User: The target is a DUF4375 domain-containing protein from Clostridia bacterium.

Target sequence: MSFFSRIKEFFSRKRQIGEFIKAETERTAQYLAMNTEELSALSDDELFSAAISRMASLLDPFDDYERGLDSMNESQRVFSSVNWFDSEVNNGGLCQYFVNSSRVTAPLISDCLGKIGANEHKKLYDGFIKRNGIDTKDLSAFDIDELSEFEEKNKMYPFDEFDDAFYELEPLESFLKKYARDHIEDL

Starting binder: MIMVIIRSLQEYARDHGDNEDFREEAIEVLKEIIKKDGGSDGHEDSYEELEKNIKIYLEHQKRRR

Computed backbone of the complex, before any changes:
């Protein structure tokens, strides 16, 4: 591939990402403008996307995830907490959840999983917490200053066993879609 | 709007997981959007977590194979 072709590809990719971001921003604005009747008419997949966008938008005024969650009603908090937990675990495992700012929900996530009907996920999480003696109210042992410290934290407990089991369960997305449909007036 | 964009960019970077150039460019586009949006400094931690999460994801996918 020639030098000139590499330059053209670079600008093409940047334009594509920019167009994606613009489209997502416009779609979010549309979802935020919908009333309950309009939200009810969406497919389950679109309603799920709308719920994610609406919950993320509630966080924008806050520089602290915990304060954003405190501003939410119960249905919003359950949906946002589980969706964020699911995103963390699918990205980098349970260890990533404990390292990142989203861990503020670690004491509550078991109950949230139960509320959306994800009972096998709840059992897996509760079992891991109990078996390893983890205090979900104090995860300061997972504080890192540099990314290079992540692997040391990942070795503190058998996270790989949790992650493998988690990935074999029915995706939390299925439970979140149903929860969003069932609580549409609250989201 | 920034948290929506952050989550969307992370998803976009994940969907194009074969191309590290896409992920790095997505982070650069995110930085430009944040700066253009009037210096939304309250989201610096979210930006740092996004960069960290991208790098963690690559290593995590290797272990899942």
């Amino acid at each position: 591939m020639s030098f000139f072709s590499r330059i053209k590809e670079f600008f093409s990719r940047k334009r594509q990402i920019g167009e994606f971001i613009k489209a997502e921003t416009e779609r979010t604005a549309q979802y935020l403008a919908m009333n309950t009747e309009e939200l009810s008419a969406l497919s389950d997949d679109e309603l799920f996307s709308a719920a994610i966008s609406r919950m993320a938008s509630l966080l924008d005024p806050f520089d602290d995830y915990e304060r954003g969650l405190d501003s939410m009603n119960e249905s919003q908090r359950v949906f946002s907490s589980v969706n964020w937990f699911d995103s963390e675990v699918n990205n980098g495992g349970l260890c990533q959840y404990f390292v990142n700012s989203s861990r503020v929900t670690a004491p509550l996530i078991s109950d949230c999983l139960g509320k959306i009907g994800a009972n096998e996920h709840k059992k897996l999480y509760d079992g891991f917490i109990k078996r390893n003696g983890i205090d979900t109210k104090d995860l300061s042992a997972f504080d890192i200053d540099e990314l290079s410290e992540f692997e040391e934290k990942n070795k503190m407990y058998p996270f790989d066993e949790f992650d493998d089991a988690f990935y074999e369960l029915e995706p939390l997305e299925s439970f979140l879609k149903k929860y969003a449909r069932d609580h549409i007036e609250d989201l | 709007m920034i948290m929506v964009i952050i989550r969307s960019l992370q998803e976009y970077a994940r969907d194009h997981g074969d191309n590290e150039d896409f992920r790095e460019e997505a982070i650069e586009v995110l930085k430009e959007i944040i700066k253009k949006d009037g210096g939304s400094d309250g989201h610096e931690d979210s930006y740092e977590e996004l960069e960290k999460n991208i790098k963690i994801y690559l290593e995590h996918q290797k272990r899942r194979r």

All structures and outcomes here are computed predictions, unverified by measurement.

Binder Phe22 rests against target Arg13 and Ile17. Give me a call on F22L: keep, cut, or indifferent?

Reply: Cut; predicted binding worsens. Leu22 still meets target Arg13 but loses Ile17, probably because it covers less nonpolar surface than the ring.

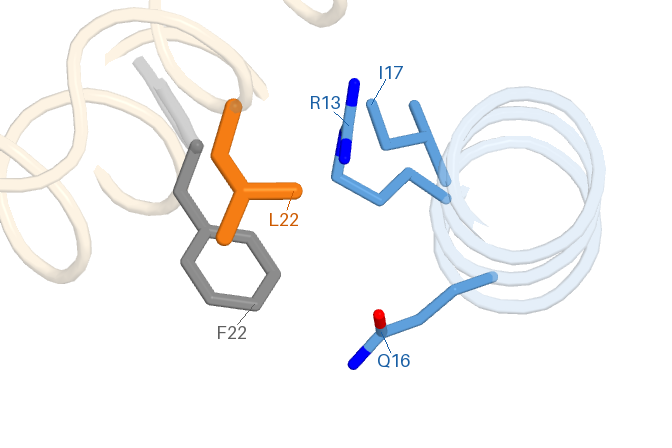
F22L beside target Arg13, Gln16 and Ile17, with the old side chain gray, the new one orange and target residues blue. Here and below, any dashes link polar atoms that lie close in one sampled model; the text follows the consensus of the predictions, so the two can differ.

User: Binder Asn19, in a loop, grazes target Arg13. What does N19G do to the strength of the complex?

Reply: Nothing notable is predicted, so the parent sequence stays. Gly19 has no lasting target contact, and there is apparently little to lose.

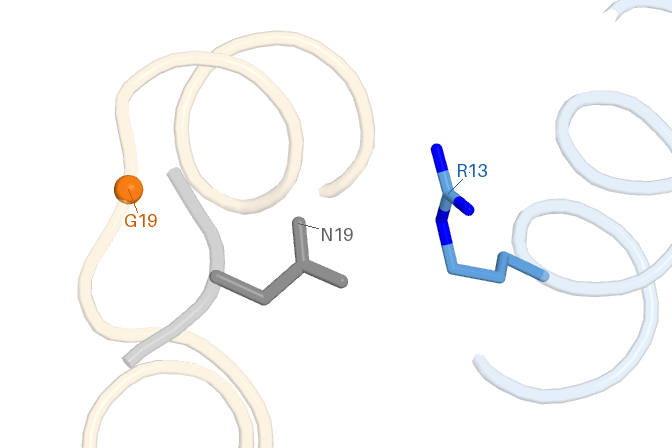
N19G near target Arg13.

User: Binder Met1 contacts target Thr25, Thr28 and Asp60, while binder His60 meets target Gly92 and Asp163 and hydrogen-bonds to Tyr167. Tag the M1G/H60N mutant: better, worse, or tie.

Reply: Worse, by prediction. Gly1 only brushes target Asp60, and Asn60 skims target Asn91 and Gly92. Both smaller residues give up packing, so either could be responsible.

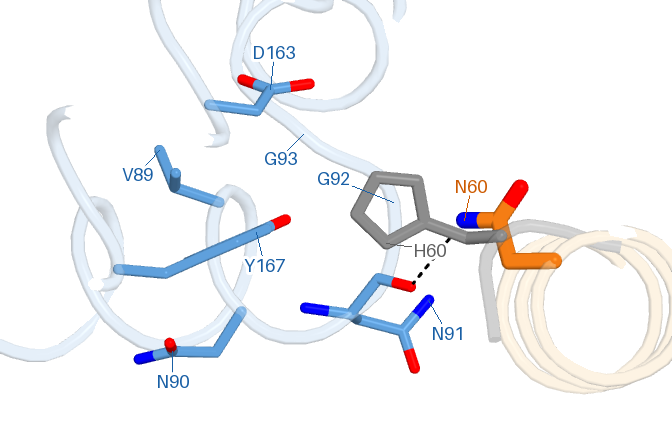
H60N with target Asn91, Gly92, Asp163 and Tyr167.

User: Binder Ile56 lies against target Leu147 and Phe150, and binder Arg64 against target Tyr167. Is I56Y/R64F expected to enhance or reduce affinity?

Reply: It is expected to reduce it greatly. No reliable bound arrangement emerges, so contacts cannot explain the drop or single out either change.

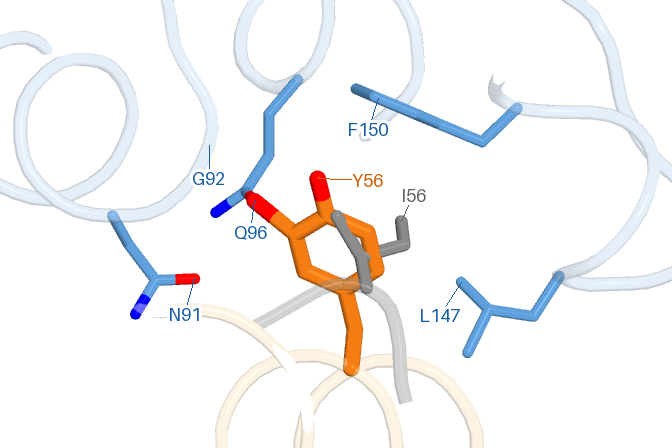
I56Y with target Gln96, Leu147 and Phe150.

User: Binder Ile2 makes a backbone hydrogen bond to target Asp60, and binder Ser8 touches target Phe20 and Glu24. Could I2R/S8M give a tighter hold?

Reply: No, the modelled hold is looser. Both new residues keep those contacts, but binder Val4 loses target Ser53 and binder Arg7 loses target Trp84. The first helix may sit less well, though the cause is unclear.

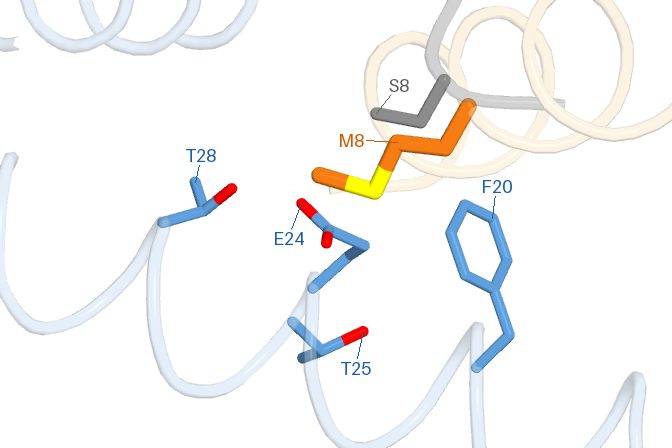
S8M with target Phe20, Glu24, Thr25 and Thr28.

User: Binder Leu9 touches target Ile21, while binder Glu25 meets target Phe10 and forms a salt bridge with Arg13. Is L9W/E25W affinity-enhancing or affinity-reducing?

Reply: It is expected to be reducing. The binder shifts, placing Trp9 on target Asn91 and Trp25 on target Ile17 and Phe20. The added bulk plausibly displaces it, costing contacts at the binder's N-terminus.

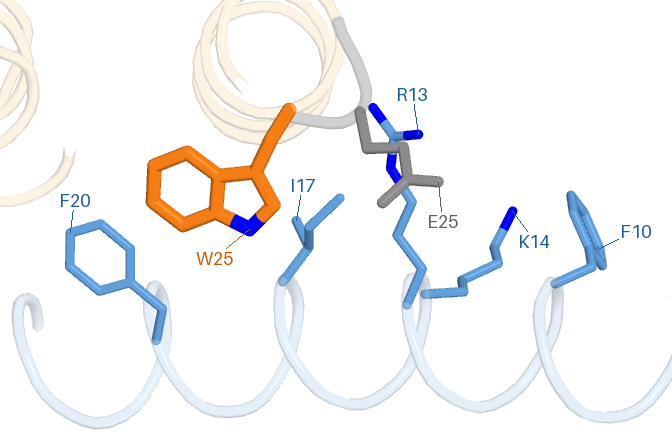
E25W with target Phe10, Arg13, Ile17 and Phe20.

User: Binder Glu32 forms a salt bridge with target Lys14. Your call on E32Q: keep, cut, or indifferent?

Reply: Cut; computed binding worsens. Neutral Gln32 has no stable partner on the target, and contacts along the binder's second helix rearrange. The charge pair probably helps position that helix.

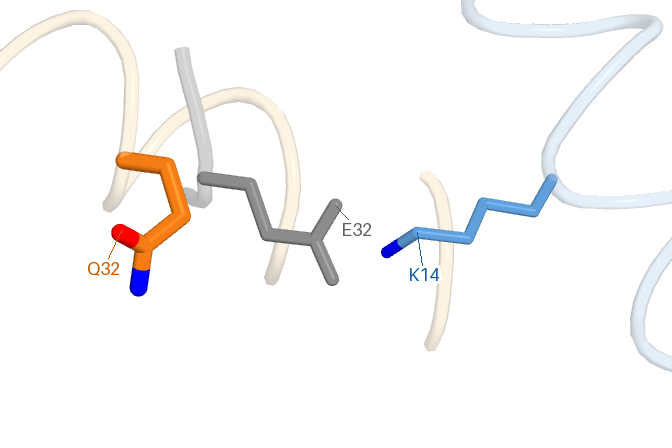
E32Q near target Lys14.

User: Binder Ser8 sits against target Phe20 and Glu24, and binder Glu25 against target Phe10 and Arg13. What does S8A/E25P do to the strength of the complex?

Reply: Nothing notable is predicted, so neither is kept. Ala8 retains only target Glu24. Pro25 loses the salt bridge but touches target Phe10, Arg13 and Lys14, which may compensate.

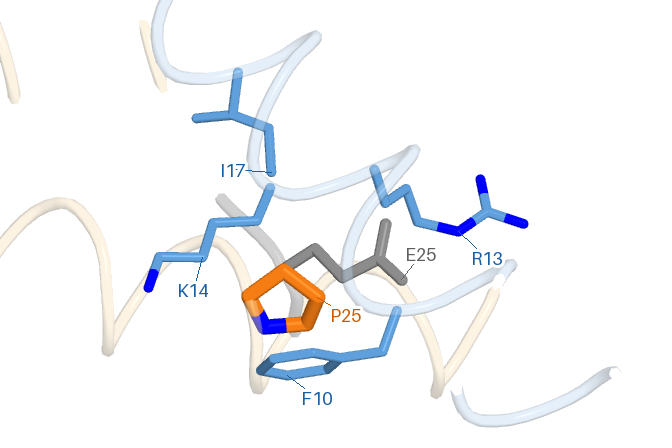
E25P with target Phe10, Arg13 and Lys14.

User: S8L/H60R replaces that same serine and binder His60, which contacts target Gly92, Asp163 and Tyr167. Better, worse, or tie?

Reply: A predicted tie, leaving the parent sequence unchanged. Leu8 keeps the serine's partners. Arg60 forms a salt bridge with target Asp163 and hydrogen-bonds to Tyr167 and the Gly92 backbone. Packing lost at binder Met3, Val4 and Arg64 may offset any gain.

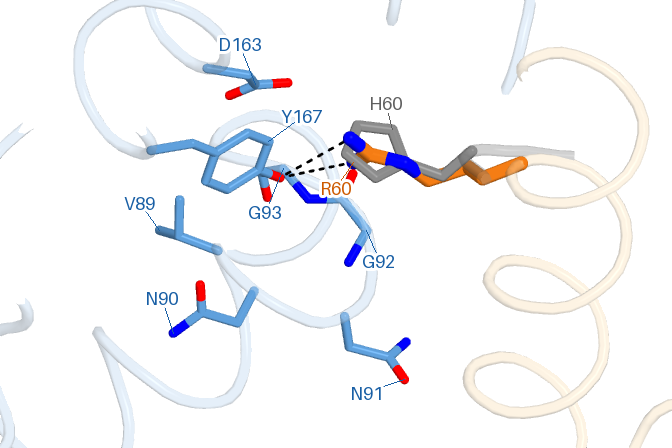
H60R with target Gly92, Asp163 and Tyr167.

User: Binder Val4 nestles among target Thr28, Ser53, Ala56 and Ser57, and binder Ile56 meets target Leu147 and Phe150. Does V4A/I56R make the binder stick better?

Reply: No, predicted binding stays roughly level, and neither is kept. Ala4 touches only target Ser53, while Arg56 retains both partners and hydrogen-bonds to target Gln96. Arginine's long stem may stand in for isoleucine.

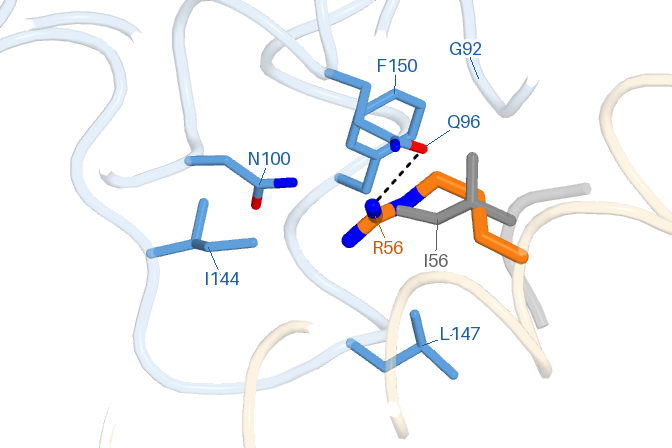
I56R with target Gln96, Leu147 and Phe150.

User: Binder Arg14 only skims target Ser87, Asn90 and Asn91, and binder Gly42 grazes target Asp63. Could R14Q/G42K give a tighter hold?

Reply: Yes, the modelled hold is tighter, and this mutant becomes the parent sequence. Gln14 hydrogen-bonds to target Asn91, and Lys42, on the third helix, lies against the target loop at Phe62 and Asp63. Both firm up marginal contacts, so either may contribute.

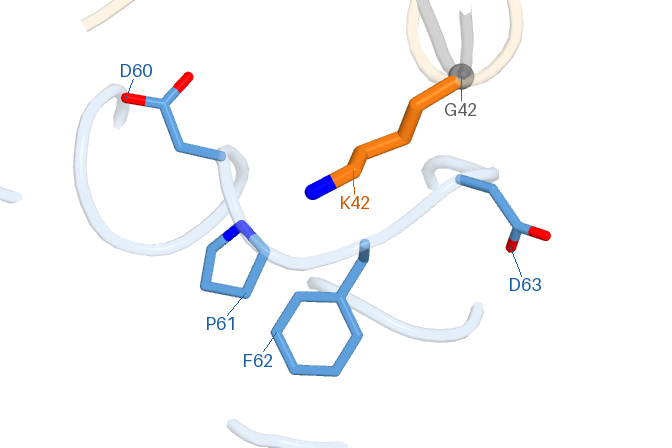
G42K with target Asp60, Pro61, Phe62 and Asp63.

User: Binder Lys42 now touches target Phe62 and Asp63. Is K42L expected to enhance or reduce affinity?

Reply: It is expected to enhance it, and the change joins the parent sequence. Leu42 contacts target Leu59, Phe62, Asp63, Asp64 and Tyr65, with a main-chain hydrogen bond to Asp63. Despite the nearby acids, this patch seems to prefer a nonpolar side chain against its leucine and aromatic rings.

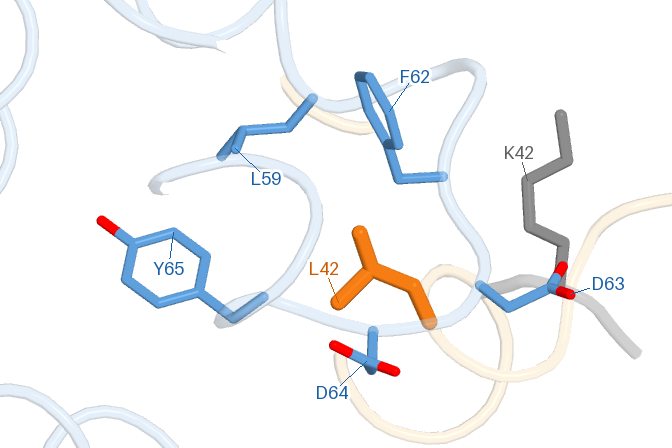
K42L, with the old binder laid onto the new pose, beside target Leu59, Phe62, Asp63, Asp64 and Tyr65.

User: Binder Arg7 touches target Ile52 and hydrogen-bonds to Asn83, while binder Tyr57 rests on target Asn91. Keep, cut, or indifferent on R7Y/Y57F?

Reply: Indifferent; predicted binding is flat, so the parent sequence stands. Tyr7 meets target Ala56 instead, perhaps an even trade. Phe57 retains target Asn91, suggesting that the hydroxyl matters little.

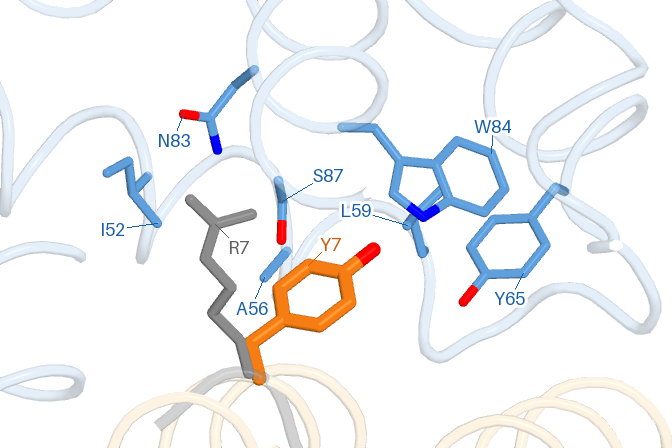
R7Y with target Ile52, Ala56, Asn83 and Trp84.

User: Binder Asn19 has no lasting target contact, while binder His43 lies against target Asp60 and hydrogen-bonds to its side chain and backbone. What does N19D/H43Y do to the complex?

Reply: It is predicted to weaken it. Asp19 remains unengaged, and Tyr43 keeps only the bond to the backbone. A poorer fit around target Asp60 is the likelier cause, though neither change is isolated.

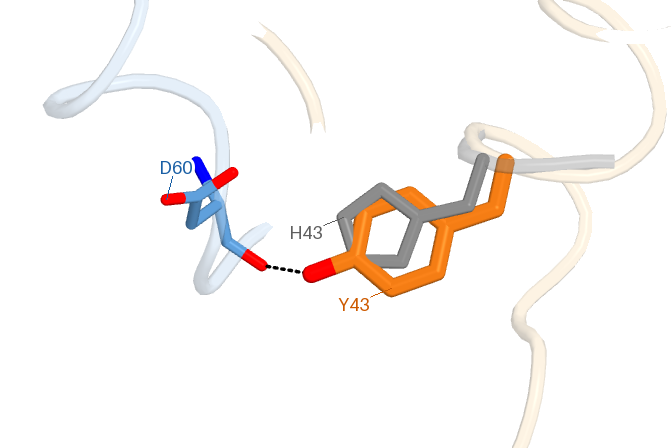
H43Y beside target Asp60.

User: Binder Gln14 hydrogen-bonds to target Asn91, and binder Val29 presses on target Ile17 and Ile21. Tag Q14Y/V29A: better, worse, or tie.

Reply: Worse, as computed. Tyr14 finds no steady partner, and Ala29 hardly reaches the two isoleucines. The lost hydrogen bond, the thinner hydrophobic packing, or both could account for it.

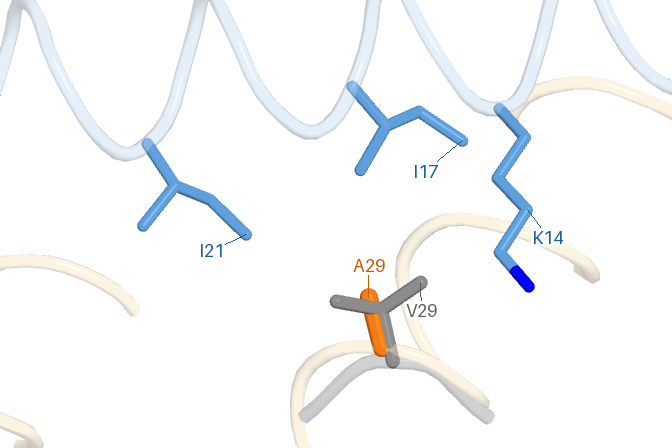
V29A with target Lys14, Ile17 and Ile21.

User: Binder Glu59 has no stable target contact, while binder His60 touches target Gly92 and hydrogen-bonds to Tyr167. Does E59W/H60R make the binder stick better?

Reply: Yes, predicted binding improves, and both changes are kept. Trp59 covers target Phe150, Glu151 and Asn154. Arg60 keeps the histidine's partners, adding a salt bridge to target Asp163 and a hydrogen bond to the Asn91 backbone. Since H60R only ties when paired with S8L, tryptophan's broad ring may be important, but no mutant tests it alone.

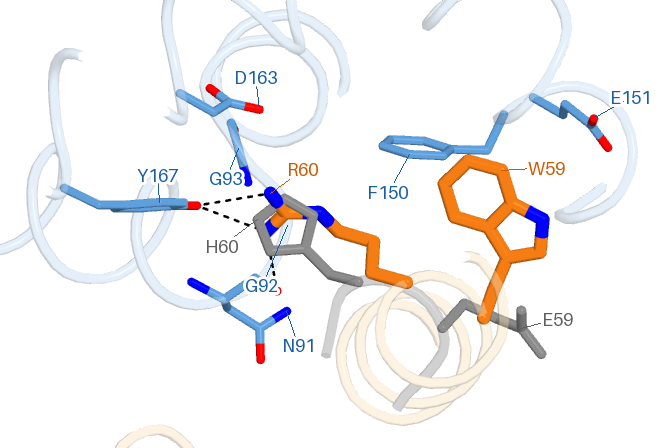
E59W and H60R with target Asn91, Phe150, Glu151, Asp163 and Tyr167.

User: Which design is best overall?

Reply: The one carrying R14Q, G42L, E59W and H60R, which is predicted to bind far better than the starting binder, with a confidently modelled interface.

Its sequence: MIMVIIRSLQEYAQDHGDNEDFREEAIEVLKEIIKKDGGSDLHEDSYEELEKNIKIYLWRQKRRR

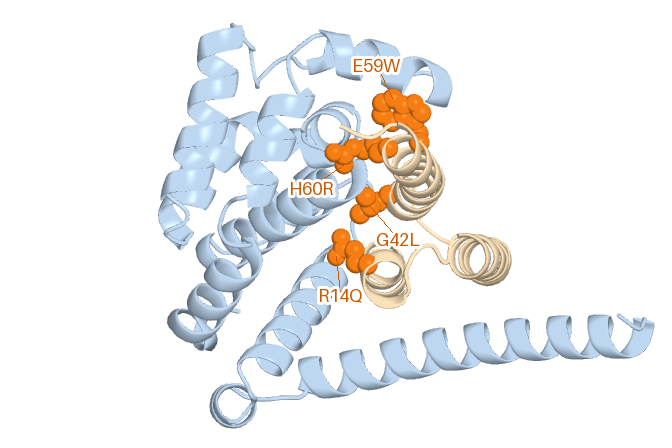
The final complex, with the target pale blue, the binder pale orange and side chains that differ from the start as orange spheres.

User: What does this target want from a binder?

Reply: On the third helix, the predictions favor leucine at binder position 42, against target Leu59, Phe62 and Tyr65; this is the only gain traced to a single change. They also favor binder Trp59 and Arg60 together, an aromatic ring by target Phe150 and a positive charge by target Asp163. Binder His43 supplies hydrogen bonds to target Asp60, and position 56 appears to accept isoleucine or arginine against target Leu147 and Phe150.

On the second helix, they favor sizeable nonpolar residues, binder Phe22 and probably Val29, facing target Ile17. An acid at binder position 32 helps in the starting design, although its salt bridge is absent from the final complex. The binder's first four residues contact the target around Thr28 and Asp60.

The predictions disfavor shrinking binder Phe22 or neutralizing Glu32. Paired changes argue more tentatively against M1G/H60N, Q14Y/V29A, N19D/H43Y and I2R/S8M, and against the added aromatic rings of L9W/E25W and especially I56Y/R64F.